An arginine stood out at this site, its long side chain meeting both aromatic rings and an acidic group on the binder. It belonged to our target, the protein component of ribonuclease P from Chloroflexota.

The target sequence: MQKNFRLTKSSDFADIRKHGKAWSNEDLTLIVKSSNLDMQPISRFGFIVSKKVGNAVVRNRCKRHMRESIKQFAIRKGYDLVFIARPSIANKNHEEIINSMHKLLYSAKLVKC

The starting minibinder, 76 residues long: EEKEKEFEIPKELAEILKDKFGKPIDVTGKMTKVGNFYDIEFFFPEGLSEESEEFIEKFLASFIASNFEAALKELQ

Co-folded model of the target and the binder:
């Protein structure tokens, strides 16, 4: 069934928030939704980095670090995850980004430890 | 392997933002898909507060997380 996502009123906006849960720390916001896929339960990852984080070089570095970091976790399958970078992430090294992402994934119960 | 795609937000979402902020919010974006990874950038009009931009990012992120495939179709 093809289904366009429709938002017709402010209560629909609130419903989107009810269907996705969010966790935040200094560096990131994580939004999680069960993907509920019928064919193959896979997880998908979105990384949002706006120009507030820095110039293109800084933003590309942050995106690379987040993608590399995500590969180090044994993340539960069947979820759609979106990480939103906050400006402070620009001052973080790879290890700090791993730790920051881990805290959110653990709080969201997407990793065992 | 995957191509970079520039987009405007779907008109339904733009209308919700217009209702919320009392004015049109001209947000555009750029998305790159590689496998199951999606790199996303939003470009906001001048004059928005940091709080407003953060709200819009979370709003759009919630839409994307609700159904990546449907969201990709709507973001074109």
């Amino acid at each position: 069934m093809q289904k366009n996502f429709r938002l017709t009123k402010s209560s629909d906006f609130a419903d989107i928030r009810k269907h996705g849960k969010a966790w935040s720390n200094e560096d990131l916001t994580l939004i999680v939704k069960s993907s509920n896929l019928d064919m193959q339960p896979i997880s998908r990852f979105g990384f949002i980095v706006s120009k507030k984080v820095g110039n293109a070089v800084v933003r590309n570095r942050c995106k690379r670090h987040m993608r590399e970091s995500i590969k180090q976790f044994a993340i539960r399958k069947g979820y759609d995850l979106v990480f939103i970078a906050r400006p402070s992430i620009a001052n973080k090294n790879h290890e700090e980004i791993i730790n920051s992402m881990h805290k959110l994934l653990y709080s969201a119960k997407l990793v065992k430890c | 392997e995957e191509k970079e795609k520039e987009f405007e937000i779907p008109k339904e979402l733009a209308e919700i933002l217009k209702d919320k902020f009392g004015k049109p919010i001209d947000v555009t974006g750029k998305m790159t898909k590689v496998g199951n990874f999606y790199d996303i950038e939003f470009f906001f009009p001048e004059g928005l507060s940091e709080e407003s931009e953060e709200f819009i990012e979370k709003f759009l992120a919630s839409f994307i997380a609700s159904n990546f495939e449907a969201a990709l179709k709507e973001l074109q």

Every structure and binding verdict here came from computation, not experiment.

That arginine, R44, began a target strand that paired with the binder's third strand, while the binder's second helix covered the neighbouring sheet. Each step altered the best design so far, the reference, and only predicted improvements were carried forward. Replacements were always in the binder.

## Step 1: positions 34 and 58

We began with V to E at position 34, a strand site without steady contact, and K to I at position 58, where the second helix grazed target S24, T29, I31 and I84. In the model, this appeared to enhance binding, and both were kept. E34 found no partner, but I58 rested against target F5, T29 and I84, a largely nonpolar patch that probably suited isoleucine better than lysine.

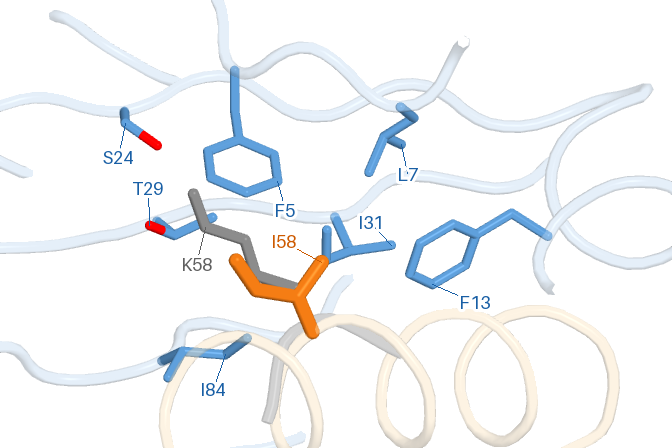
K (gray) to I (orange) at position 58, with target residues including F5, T29 and I84 in blue. Each close-up shows one of several predicted models, with close polar atoms joined by dashes; the text counts only contacts that most of the models share.

## Step 2: positions 41 and 68

Next came E to K at position 41, which brushed target V49 and K63, and F to G at position 68, whose ring covered target R44, G46, D80 and V82. The mutant was expected to bind less avidly than the reference. K41 faced the target's positive K63, and G68 scarcely reached R44, suggesting repulsion, lost packing or both.

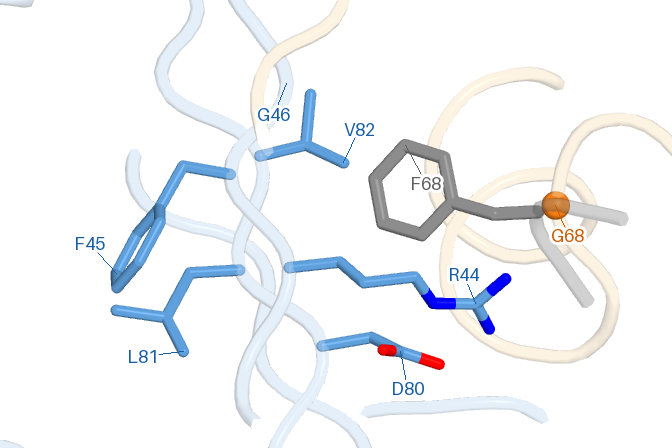
F to G at position 68, beside target R44, G46, D80 and V82.

## Step 3: positions 38 and 63

Y to A at position 38 accompanied F to I at position 63. Y38 leaned on target R44 and shared backbone hydrogen bonds with F45 and F47; binder F63 had no steady partner. Introduced into the reference, these produced no net change in predicted binding. A38 retained the backbone bonds and I63 stayed unengaged, so the tyrosine ring seemed dispensable here.

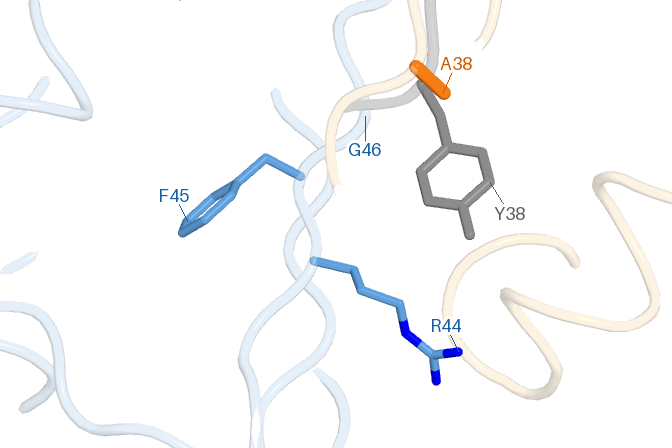
Y to A at position 38, with target R44, F45 and G46.

## Step 4: positions 20 and 67

K to L at position 20 and N to V at position 67 replaced helical residues skimming target D12 and D80, respectively. Modelled binding strength seemed lower than the reference's. Neither newcomer held a contact, and the binder shifted. That perhaps mattered because I58 left target T29 and F68 left target G46 and D80.

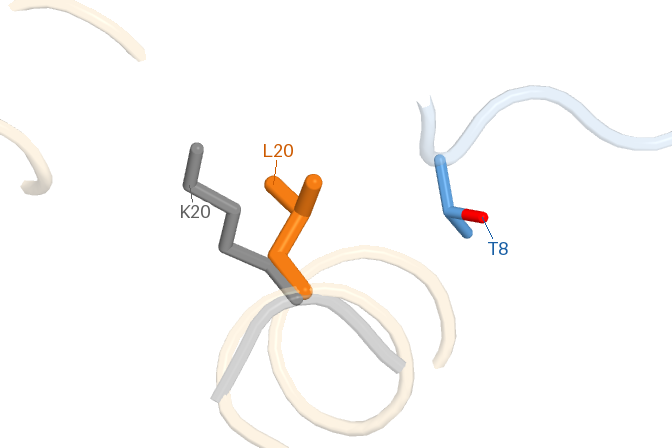
K to L at position 20 near target T8, with the old binder overlaid on the new pose.

## Step 5: positions 65 and 68

The second helix received A to L at position 65, which touched target K33, and F to L at position 68, which covered target R44, G46, D80 and V82. What this did to predicted binding was improve it, giving a new reference. As the binder resettled, L65 spanned target I31, V32, K33, D80 and V82, while L68 kept target R44 and D80. Leucine plausibly filled space that alanine had left, though neither replacement was tested alone.

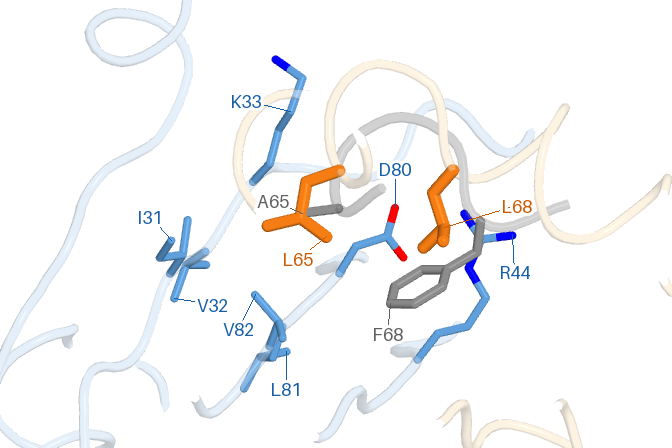
A to L at position 65 and F to L at position 68, against target I31, K33, R44, D80 and V82.

## Step 6: positions 59 and 67

F to Y at position 59, just within reach of target I16, came with N to L at position 67, now without a partner. Basically, they reduced computed binding. Y59 settled against target I16 and L67 stayed free, but the pose moved. Binder Y38 lost its packing with target F45 and G46 and its hydrogen bond to L81, a possible cause.

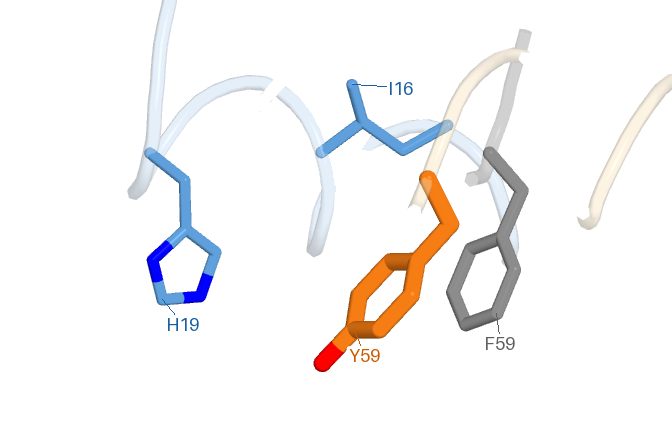
F to Y at position 59, near target I16 and H19.

## Step 7: positions 63 and 67

Here we had F to M at position 63, which contacted target I16, and N to H at position 67, which lacked steady contact. The modelled pair appeared to impair binding. M63 still met target I16 and H67 met nothing, so the cost may have been indirect: binder Y38 loosened as in the previous step.

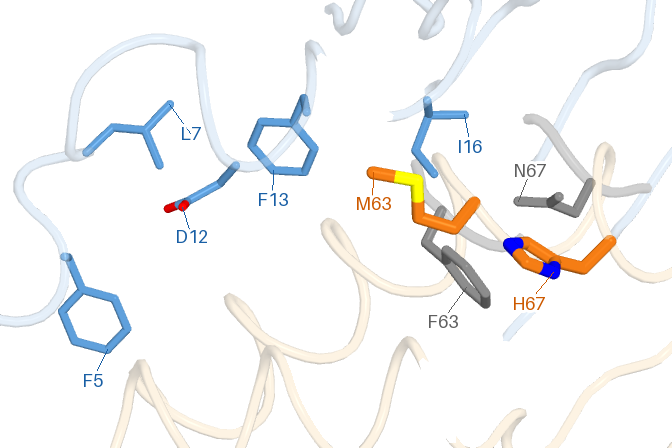
F to M at position 63 and N to H at position 67, with target F5, L7, F13 and I16.

## Step 8: positions 34 and 65

E to L at position 34 joined L to A at position 65. By now E34 formed a salt bridge with target R67, while L65 lay across the target sheet around I31 and V82. This mutant was predicted to bind less avidly. L34 had no partner and A65 reached only target K33, so the missing charge pair and the reduced packing were both suspects.

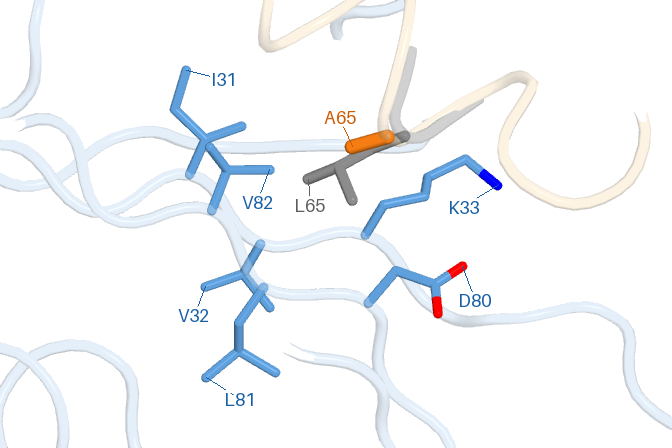
L to A at position 65, over target I31, K33 and V82.

## Step 9: positions 40 and 65

I to A at position 40 changed a strand residue touching target I48 and backbone-bonded to F47, while L to M at position 65 changed the sheet-covering leucine. Together they produced a large loss in predicted binding. Both positions kept their partners, and M65 added target L81, so these contacts did not explain the drop. Elsewhere, binder E57 lost its links to target S50 and K52, which may have contributed.

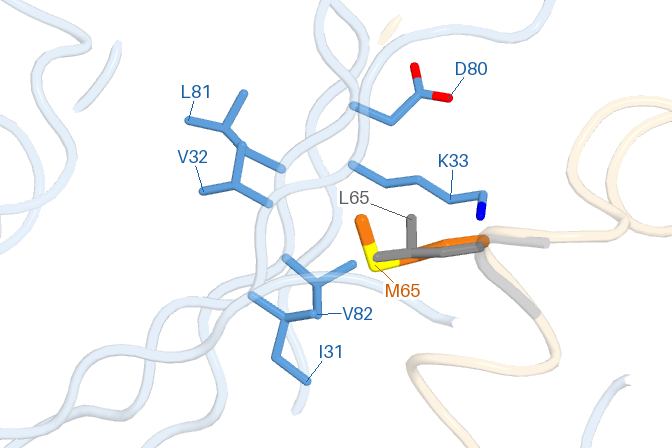
L to M at position 65, with target I31, K33, L81 and V82.

## Step 10: positions 54 and 69

E to K at position 54 and E to I at position 69 replaced helical glutamates salt-bridged to target R86 and R44, respectively. Computed binding strength seemed far lower than the reference's. K54 put positive charge beside target R86, and I69 touched target R44 without balancing its charge. These arginines apparently preferred acidic partners.

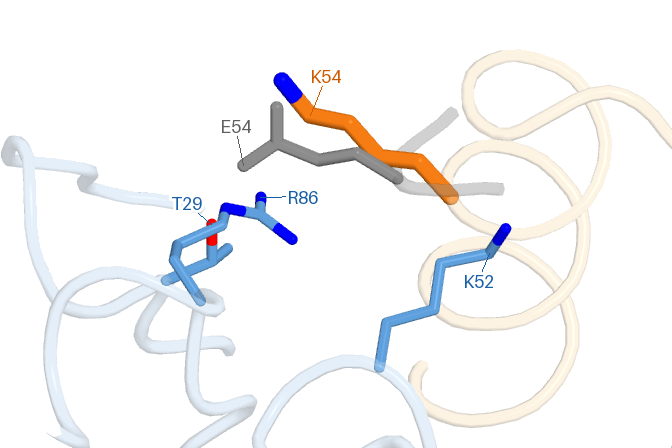
E to K at position 54, near target T29, K52 and R86.

## Step 11: positions 38 and 63

Y to P at position 38, which paired with target F45 and F47, came with F to N at position 63, which rested on target I16. Their effect on predicted binding was to reduce it greatly. N63 met target F5, while both P38 and binder N36 lost their backbone bonds to target F45. Proline has no amide hydrogen to donate, so it probably broke the pairing that alanine had preserved.

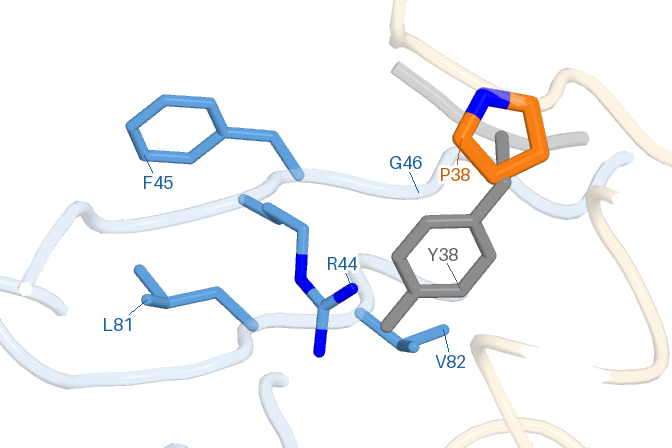
Y to P at position 38, beside target R44, F45 and G46.

## Step 12: positions 13 and 50

L to P at position 13, a first-helix site without steady contact, accompanied E to D at position 50, which grazed target K52 and P87. In essence, they lowered expected binding. P13 touched target L7 and D50 formed a salt bridge with target K52, but the binder moved and its E57 lost that same partner. Proline may also have strained the helix.

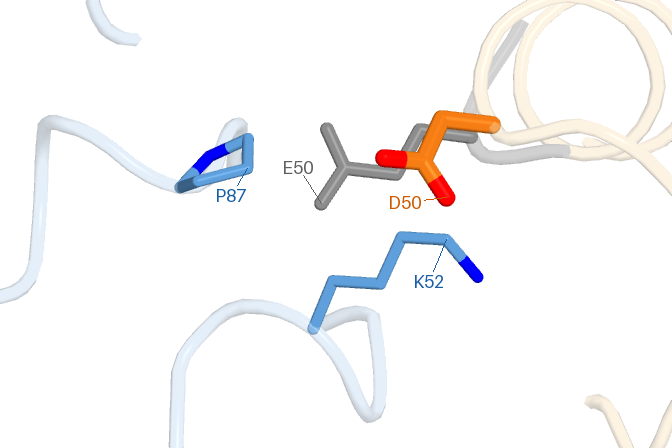
E to D at position 50, with target K52 and P87.

## Step 13: positions 58 and 65

I to F at position 58, lying against target T29 and I31, was combined with L to A at position 65, which spanned the adjacent sheet. As modelled, this appeared to weaken binding. F58 additionally reached target R17 and A22, but A65 hardly met the sheet. The larger ring seemingly could not compensate for the missing leucine.

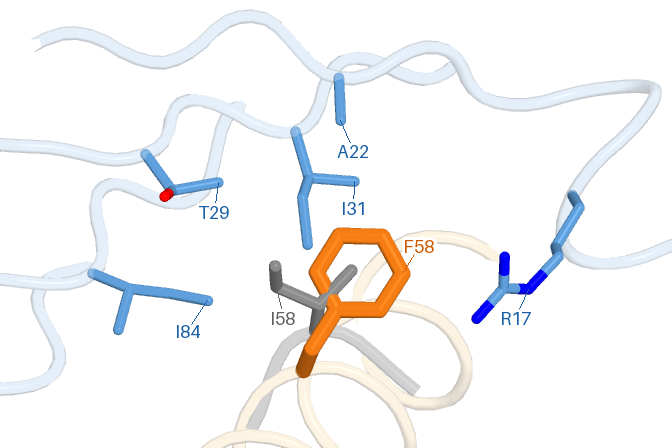
I to F at position 58, among target R17, A22, T29 and I31.

## Step 14: positions 16 and 36

I to M at position 16, touching target F13, came with N to I at position 36, a loop residue backbone-bonded to target F45. The mutant was expected to bind about as well as the reference. Both contacts survived, and I36 added packing against target F45, suggesting some latitude in these side chains.

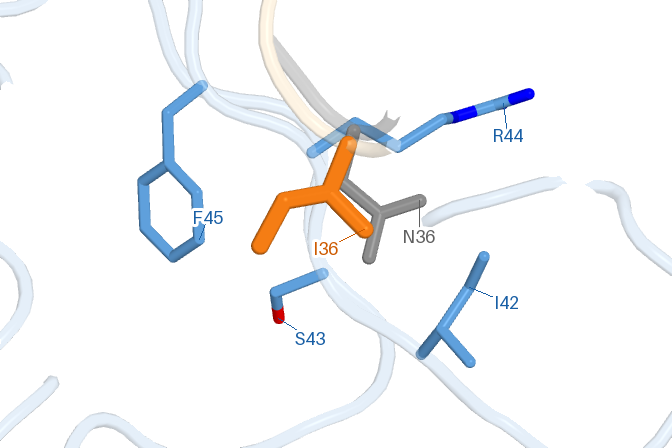
N to I at position 36, alongside target I42, S43, R44 and F45.

## Step 15: positions 3 and 38

K to F at position 3, which had no steady partner, joined Y to F at position 38. Besides pairing strands, Y38 lay against target R44, F45 and G46 and hydrogen-bonded to the L81 backbone. The replacements produced a gain in predicted binding and were kept. F3 stayed unengaged, while F38 traded the target L81 bond for contact with V82. A nonpolar ring may have fitted better there, though F3 could have helped indirectly.

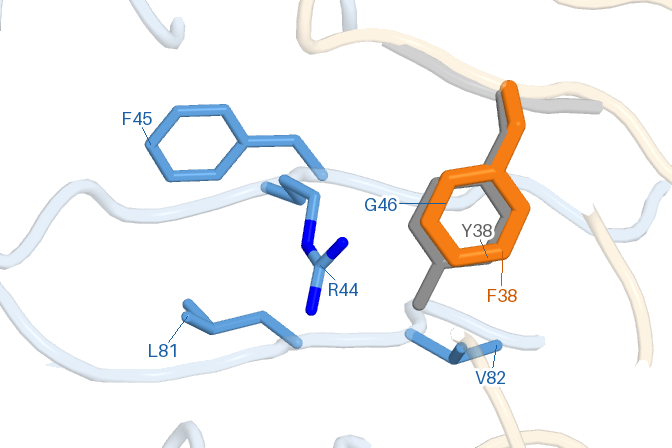
Y to F at position 38, with target R44, F45, G46, L81 and V82.

## Step 16: positions 57 and 65

E to L at position 57 came with L to S at position 65, over the target sheet. E57 touched target I48 and I84, hydrogen-bonded to S50 and formed a salt bridge with K52. Predicted binding strength fell below the reference's. L57 retained only target I84, and S65 merely skimmed the sheet, probably sacrificing both polar bonds and nonpolar coverage.

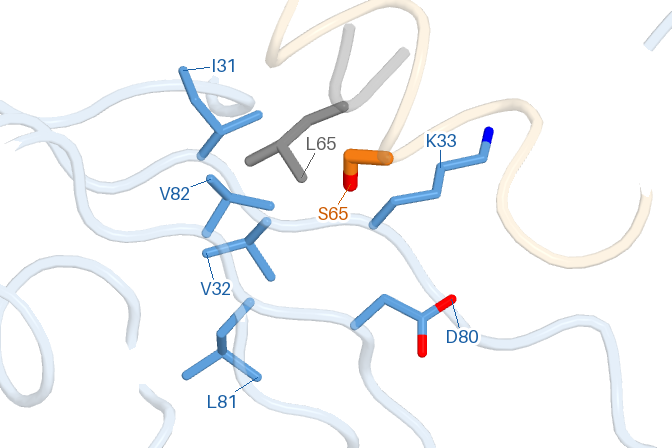
L to S at position 65, over target I31, K33, D80 and V82.

## What this target wanted

The best design came from step 15 and was predicted to bind far better than the start. It carried F3, E34, F38, I58, L65 and L68.

Its sequence: EEFEKEFEIPKELAEILKDKFGKPIDVTGKMTKEGNFFDIEFFFPEGLSEESEEFIEIFLASFILSNLEAALKELQ

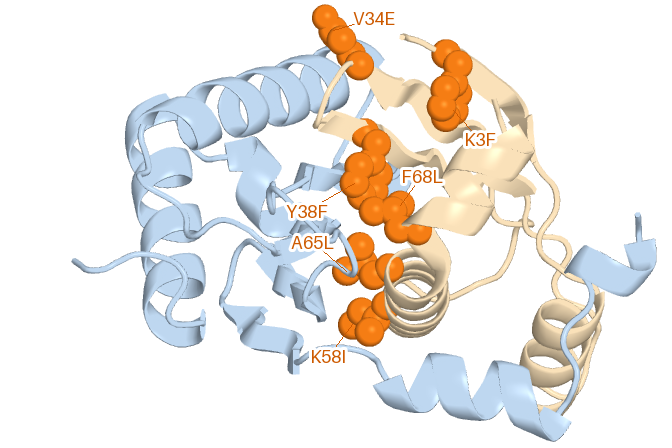
The final complex, with the target pale blue, the binder pale orange and side chains differing from the start as orange spheres.

The predictions favored an intact binder strand edge, with positions 36, 38 and 40 backbone-bonded to target F45 and F47. Nonpolar F37, F38, I40 and F42 lined that edge. On the second helix, they favored isoleucine at 58 and leucines at 65 and 68 to cover the target sheet.

Around this core, they favored acidic binder residues facing basic target ones: E34 and D39 with R67, E41 with R59, E54 with R86, E57 with K52, and E69 with R44.

Because replacements came in pairs, individual blame remained an inference. Still, the predictions disfavored proline in the pairing strand, lysine beside the target's positive charges, and very small side chains at binder positions 65 and 68.